# Designing an antibody Fv against a Kentron phospholipid transport protein

The target is the phospholipid transport system transporter-binding protein from unclassified Candidatus Kentron.

Target sequence: MTETVANADLRAAGQGKFSLSGELTFASVPYLWRKGKYPFPDADRVALDLGEVTHSDSAGLALMLEWLRQSRIRSAALEFRNVPKQMLSLARTAGIDSLLRPSEPRINHPPMRKS

Starting Fv, numbered sequentially along each chain: VH: QVQLVQSGAEVKKPGSSVKVSCKASGGSISDDVIGWVRQAPGQGLEWVGSVLVKFGVANYARKFQGRVTITADKSSNIAYMELTSLRFEDTAVYYCARVGPGSPGSPARTVNYFMDVWGQGTTVTVSS VL: QSALTQPPSASGSPGQSVTISCTGTYNDNGRYFRVSWYQQHAGKVPKLMIFEVSKRPSGVPDRFSGSKSGNTASLTVSGLQAEDEADYYCSSFDNLLPTFVFGGGTKLTVL

In silico complex, binder last:
């Protein structure tokens, strides 16, 4: 069994879906940034799966926020999926964890009431 | 063809602070990492820390945690290193360097940065 | 206290080859160990000679080569010339710290 300790990698998964894997740190983020500053297509919706991200520091959070900022400038919906608990905890400490969550659907949310 | 020019030599008393500047010309450093390396007299190279200029995120060697602050001003194209609570052993030449990411096509599982452009160095002498 | 160990000195005669080692303490048998090498003449700034284990920047002669086996990287200077007399440092990112680290340096003497 091969032990996997990875840098970071961004892969297209088709149909506006992307997957990011590895460590999002001061060591890897500059590579990702120079490789493609906003790497997503000019599309209304982009889904970025973070489920294979193993660790993040503040540089990783900064990259996610910058991609979110750029998506908003382009009027695109960048949605983060499967955000690791470690990354959410780091974001919560910085007070920005809500920015990593998907937007709630706007309409047709039936209320659930306990009885 | 980025070039890095550092501020001049400084003589400081123990317990004081020093702030060294590193001005880039011939290109923007806004997408770069600027690192700081020091060399005490007769000694080897020692990593101090770095800043990811675009995001203002810094990383420091454990030895300097709490005493060093590394920043950058994107509009002026200048990076700074400030070292506080100076000691005699902080006497050294302090270099800034541009830290390049791995080349395109590098394996995703490696972290390999290199310092391709160096400033001329700034001598800081801590003396009473 | 560097995590990278280099011999303190190395020597060779003009025309010979000299190899300088750089050994890390990584626990992955060097699978992800990658280094860069810097040359420093006395009183001068360091110069990048090798990056990503074995790549040469433009302007560095091909008699400088780099390699890796396990957690040990090597810089080989073939066709040794008088101007190769300098201090040589390896550097790598240590994932455990995590920070960049330098080896202690090797003084290369041309006899």

All structures and binding effects described here are computed, not measured.

## CDR-H2 beside target Trp33 and Glu66

The first design makes the heavy-chain swap K54F, which is computed to be favorable. Lys54 lies against target Trp33 and forms a salt bridge with Glu66, but also sits near the target's positive Arg69. Phe54 still touches Trp33 and Glu66, and light-chain Tyr32 gains contact with target Thr4. Relief from repulsion, together with aromatic packing, plausibly outweighs the lost salt bridge. This design becomes the reference, the best so far, on which new swaps are made.

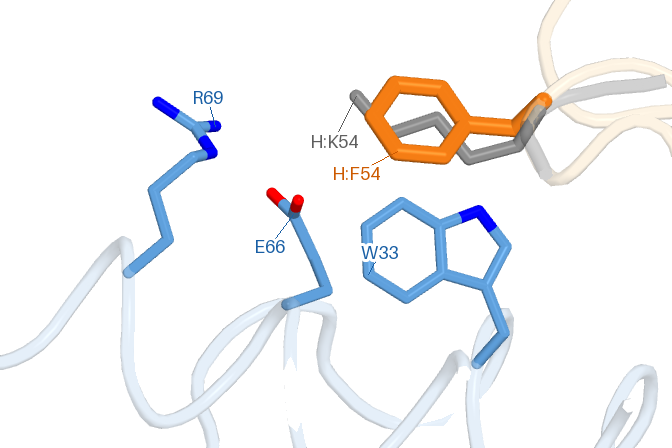
Heavy-chain K54F beside target Trp33, Glu66 and Arg69, with the old side chain gray, the new one orange and target residues blue. Here and below, any dashes link polar atoms that lie close in one sampled model; only those that persist from model to model count as bonds in the text.

Combining heavy-chain D32N, F54L and F55N is computed to be strongly unfavorable, so the reference stays. There, Asp32 pairs with target Arg34, both phenylalanines meet target Trp33 and Glu66, and Phe55 also covers Ala62 and Leu63. The variant cannot be placed reliably. Losing a charge and two rings may be responsible, but the effects cannot be separated.

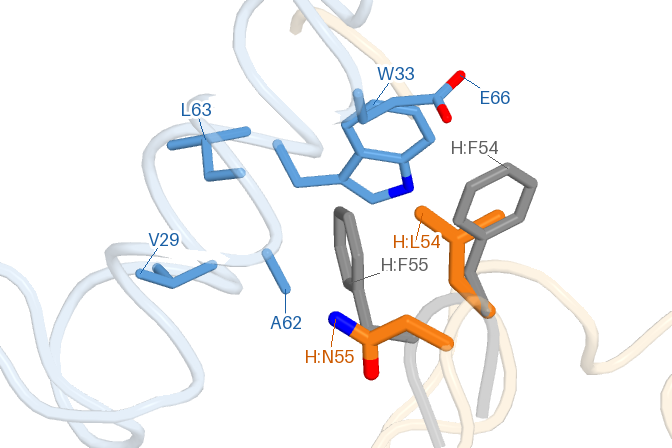
Heavy-chain F55N and F54L, overlaid on the reference pose, near target Trp33, Ala62, Leu63 and Glu66.

## CDR-L3 near target Ala6 and Ala27

Light-chain N95F is computed to be neutral and is not kept. Asn95 has no stable partner, whereas Phe95 reaches target Ala6 and Ala27. Heavy-chain Arg109 picks up target Asp9, while light-chain Tyr32 leaves target Thr4. Bringing another side chain into the interface need not improve predicted binding.

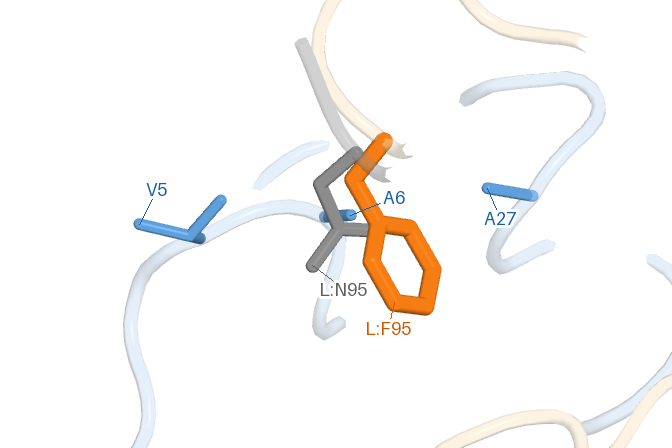
Light-chain N95F with target Val5, Ala6 and Ala27.

## The heavy-chain loops across the target's helices

The next design carries heavy-chain F54D, F55L and S103K. It is computed to be highly unfavorable and is dropped. The swaps remove both rings from target Trp33 and add a charge at position 103, which has no lasting contact in the reference. No dependable pose emerges, so repulsion between Asp54 and target Glu66 is only a possible explanation.

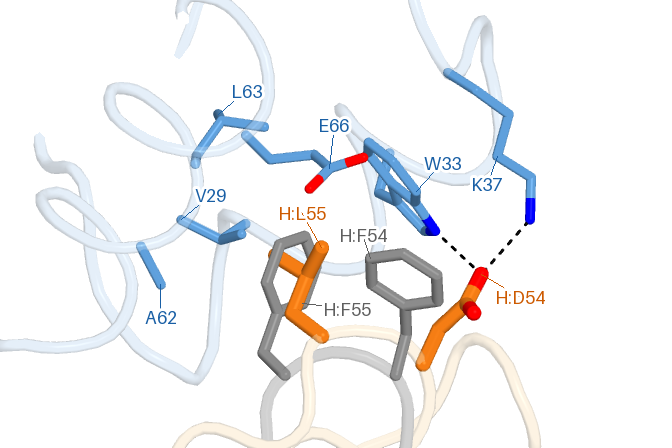
Heavy-chain F55L and F54D among target Trp33, Lys37, Ala62, Leu63 and Glu66.

With heavy-chain D31G, L52F and A108G, the computed effect is very unfavorable, and the reference stands. In the reference, Asp31 hydrogen-bonds to target Trp33 and pairs with Lys37. Leu52 rests on target Phe26, Val29 and Pro30, while Ala108 has no regular partner. The variant's placement is uncertain. Glycine cannot supply the side-chain bonds of Asp31, and phenylalanine might crowd the space that leucine occupies.

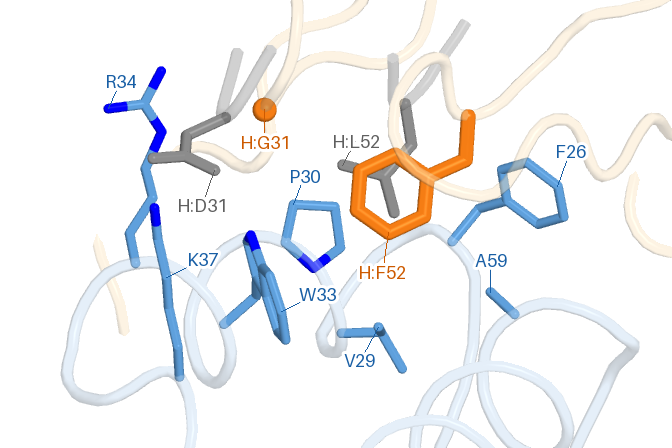
Heavy-chain L52F and D31G with target Phe26, Val29, Pro30, Trp33 and Lys37.

Heavy-chain F54H, V57M and S103I are together computed to be unfavorable and are set aside. His54 stays against target Trp33 and Glu66, adding a hydrogen bond to the latter. Position 57 moves from target Ala59 to Ser58, and Ile103 now grazes target Tyr31. Light-chain Tyr32 loses target Thr4. The new hydrogen bond apparently does not make up for the rest, though no single culprit is evident.

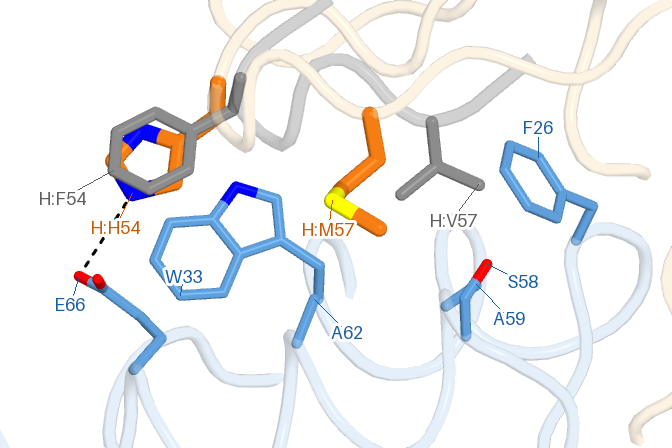
Heavy-chain V57M and F54H near target Trp33, Ser58, Ala59 and Glu66.

A design with heavy-chain D31W, P101G and T110S is also computed to be unfavorable, leaving the reference unchanged. Trp31 spreads over target Trp33, Lys35 and Gly36 but gives up the aspartate's hydrogen bond and salt bridge. Gly101 loses the proline's light touch on target Arg34, and Ser110 loses the threonine's contact with target Ser28. The pose shifts, and the salt bridge from heavy-chain Asp32 to target Arg34 breaks. The large ring seems a poor trade for these losses.

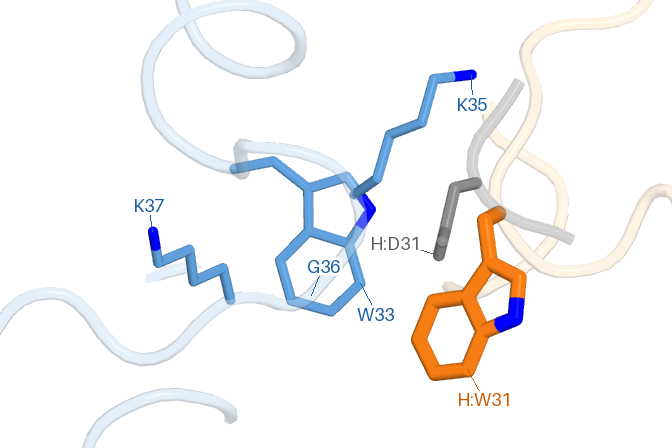
Heavy-chain D31W beside target Trp33, Lys35, Gly36 and Lys37.

For heavy-chain D32Q, V33F and V57K, the result is computed to be strongly unfavorable, and none is retained. The reference has Asp32 paired with target Arg34, Val33 skimming target Phe26 and Pro30, and Val57 against target Ala59. Without a trustworthy pose for the variant, the cause stays open. Candidates are the lost charge pair, extra bulk at 33 and a charge on a nonpolar patch.

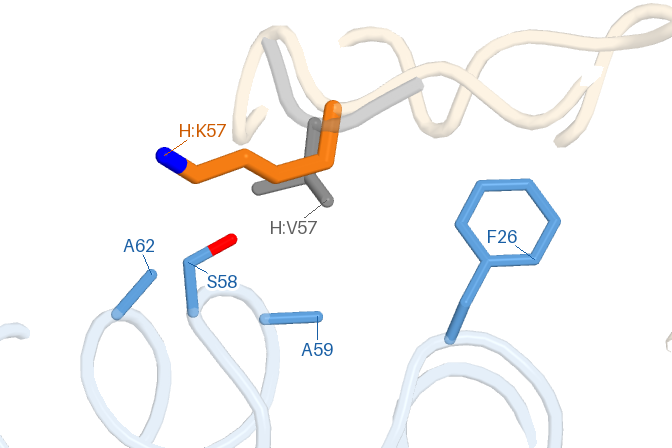
Heavy-chain V57K with target Phe26, Ser58, Ala59 and Ala62.

Heavy-chain F55L and A108S, joined by light-chain F93Y, are computed to be strongly favorable, and all three enter the reference. Leu55 keeps the contacts with target Ala62, Leu63 and Glu66 but releases Trp33. The pose shifts, and heavy-chain Phe54 trades target Glu66 for Pro30. Ser108 now brushes target Tyr31, and Tyr93 meets target Ala27 as phenylalanine does.

The smaller leucine may let Phe54 settle on a more nonpolar surface, although no swap is isolated here. F55L also appears in the highly unfavorable design with F54D and S103K, which shows how little a combination reveals about each member.

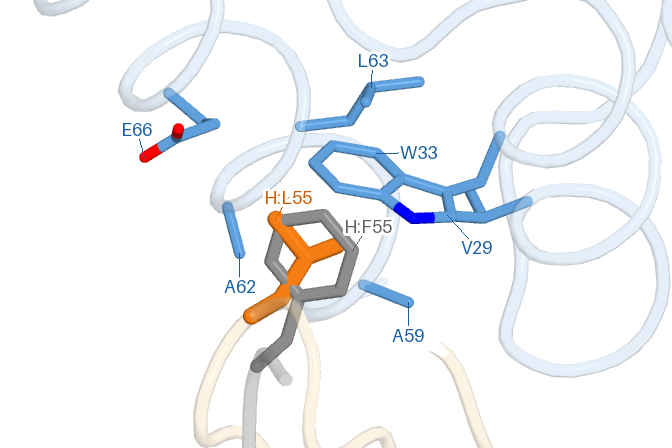
Heavy-chain F55L among target Trp33, Ala62, Leu63 and Glu66.

## CDR-H3 around target Tyr31 and Arg34

The next design combines heavy-chain P101L and G105D with light-chain P98H. It is computed to be favorable and becomes the reference. Pro101 touches only target Arg34, whereas Leu101 spans target Pro30, Tyr31 and Arg34 and makes a backbone hydrogen bond to Arg34. Position 105 still has no stable partner, and His98 newly skims target Thr25 and Ala27.

As the pose shifts, heavy-chain Gly102 gains a backbone hydrogen bond to target Tyr31, heavy-chain Pro104 settles against the same residue, and heavy-chain Tyr113 hydrogen-bonds to the backbone of target Ala27. Replacing a rigid proline may help the loop fit the helix, but the credit belongs to the swaps as a set.

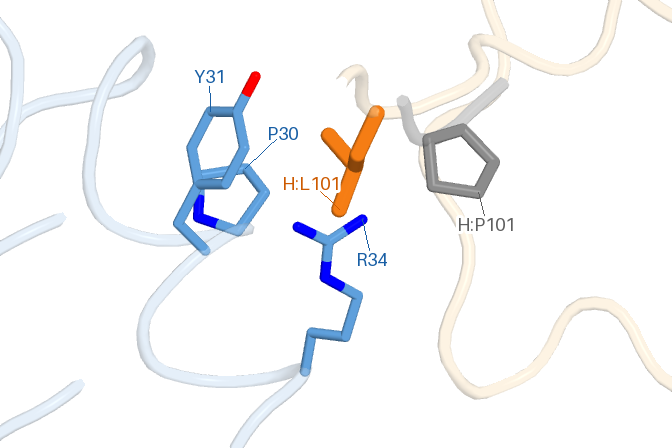
Heavy-chain P101L with target Pro30, Tyr31 and Arg34.

Making heavy-chain F54D, S108P and Y113F is computed to be highly unfavorable, so the reference holds. Asp54 gives up target Pro30 but gains a hydrogen bond to Trp33 and a salt bridge with Lys37, while heavy-chain Asp31 loses its own bond to target Trp33. Pro108, like the serine, touches the target only lightly. Phe113 still lies on target Ala27 and Tyr31, but without the hydroxyl it loses the bond to the Ala27 backbone. Nearby nonpolar contacts are both gained and lost. The new polar bonds probably cannot replace the ring at 54, the hydroxyl at 113, or both.

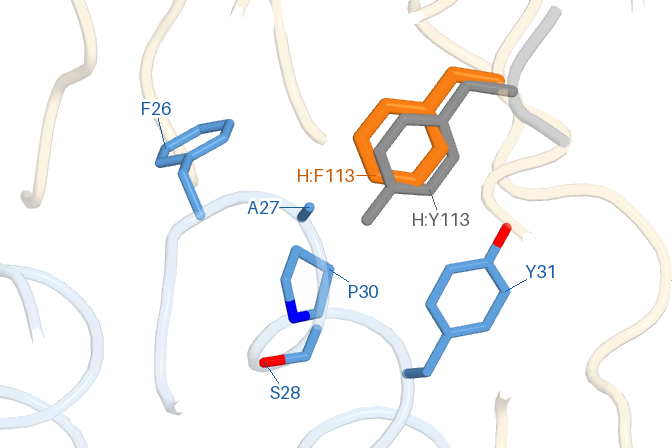
Heavy-chain Y113F near target Phe26, Ala27 and Tyr31.

Heavy-chain L55Y and G102L with light-chain L96V give a design computed to be very unfavorable, and it is discarded. In the reference, Leu55 sits on target Ala62, Leu63 and Glu66, the Gly102 backbone bonds to target Tyr31 and Arg34, and Leu96 touches target Thr4. The variant has no reliable pose, so crowding at 55 or 102 remains a conjecture.

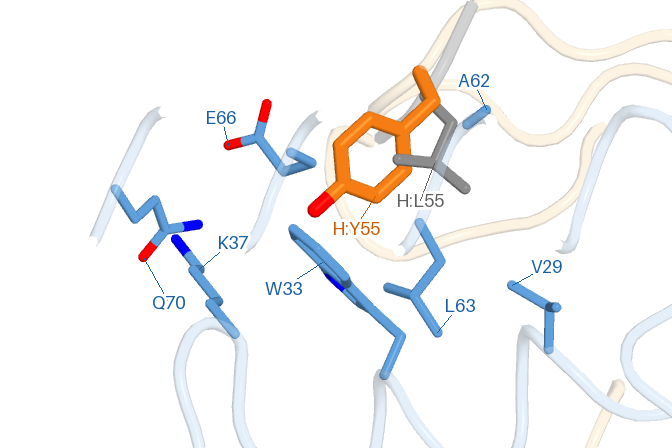
Heavy-chain L55Y, overlaid on the reference pose, near target Trp33, Ala62, Leu63 and Glu66.

The computed effect of heavy-chain V111T and N112G with light-chain N95K is neutral, and the reference is unchanged. Val111 lies against target Ala6, Ala27 and Tyr31, whereas Thr111 only grazes target Thr4, Val5 and Tyr31. Gly112 preserves the backbone bond to target Tyr31, which needs no side chain. Lys95 exchanges faint contacts with target Thr4 and Ala6 for a firmer one with Ala27. Heavy-chain Tyr113 adds a bond to the target Phe26 backbone, while heavy-chain Pro104 leaves target Tyr31. Gains and losses may cancel.

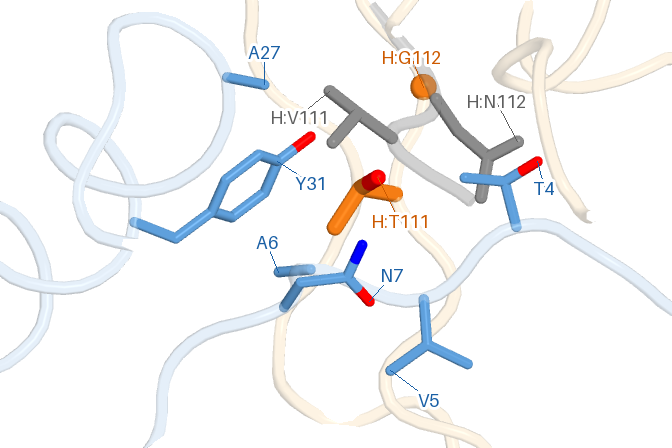
Heavy-chain V111T and N112G with target Thr4, Val5, Ala6, Ala27 and Tyr31.

## CDR-H2 beside target Ala62 and Leu63

On its own, heavy-chain L55V is computed to make little difference and is not adopted. The shorter valine keeps target Ala62 and Glu66 but no longer reaches Leu63, while heavy-chain Phe54 gains target Val29. This site appears to accept either aliphatic side chain.

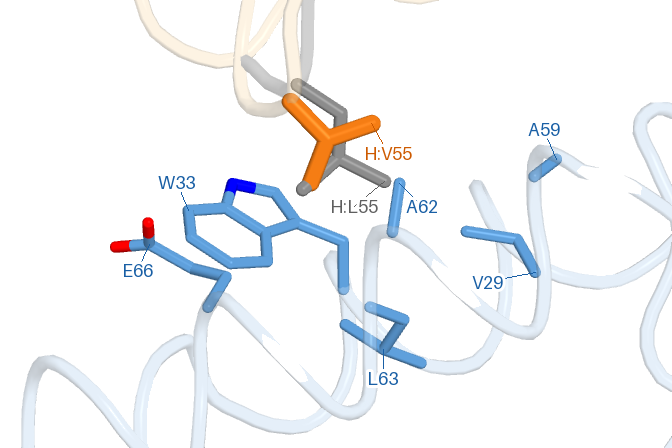
Heavy-chain L55V among target Val29, Ala62, Leu63 and Glu66.

## The whole interface

The best design overall carries heavy-chain K54F, F55L, P101L, G105D and A108S, with light-chain F93Y and P98H. Relative to the start it is computed to be strongly favorable, and its interface is predicted with confidence.

Final Fv: VH: QVQLVQSGAEVKKPGSSVKVSCKASGGSISDDVIGWVRQAPGQGLEWVGSVLVFLGVANYARKFQGRVTITADKSSNIAYMELTSLRFEDTAVYYCARVGLGSPDSPSRTVNYFMDVWGQGTTVTVSS VL: QSALTQPPSASGSPGQSVTISCTGTYNDNGRYFRVSWYQQHAGKVPKLMIFEVSKRPSGVPDRFSGSKSGNTASLTVSGLQAEDEADYYCSSYDNLLHTFVFGGGTKLTVL

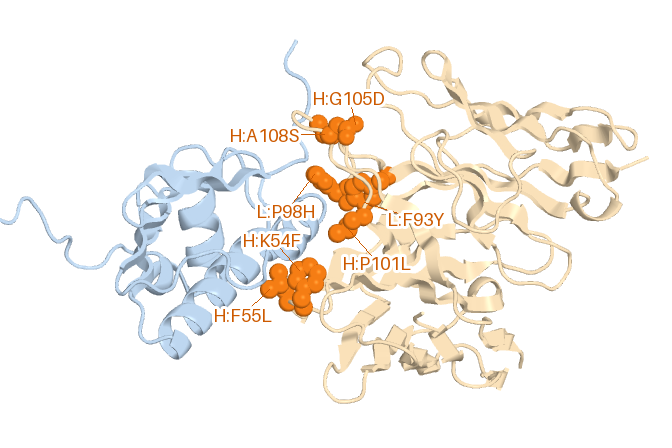
The final complex, with the target pale blue, the binder pale orange and side chains that differ from the start as orange spheres.

The predictions favor an interface carried mainly by the heavy chain. In CDR-H2, they favor phenylalanine at 54 against target Pro30 and Trp33, leucine or valine at 55 beside target Ala62, and retained aliphatic side chains at 52 and 57 on target Phe26. In CDR-H1, Asp31 supplies polar bonds to target Trp33 and Lys37. The favored CDR-H3 surrounds target Tyr31 and Arg34 using Leu101 and the backbones of Gly102 and residue 112, while Tyr113 bonds to target Ala27. Light-chain Tyr93 and Leu96 add contacts with target Ala27 and Thr4, respectively.

The predictions disfavor designs that place aspartate at heavy-chain 54, remove the heavy-chain aspartates at 31 or 32, drop the Tyr113 hydroxyl, or enlarge heavy-chain 33, 52, 57 or 102. Each of these warnings comes from combined swaps, so they are less certain than the single-swap lessons at 54 and 55.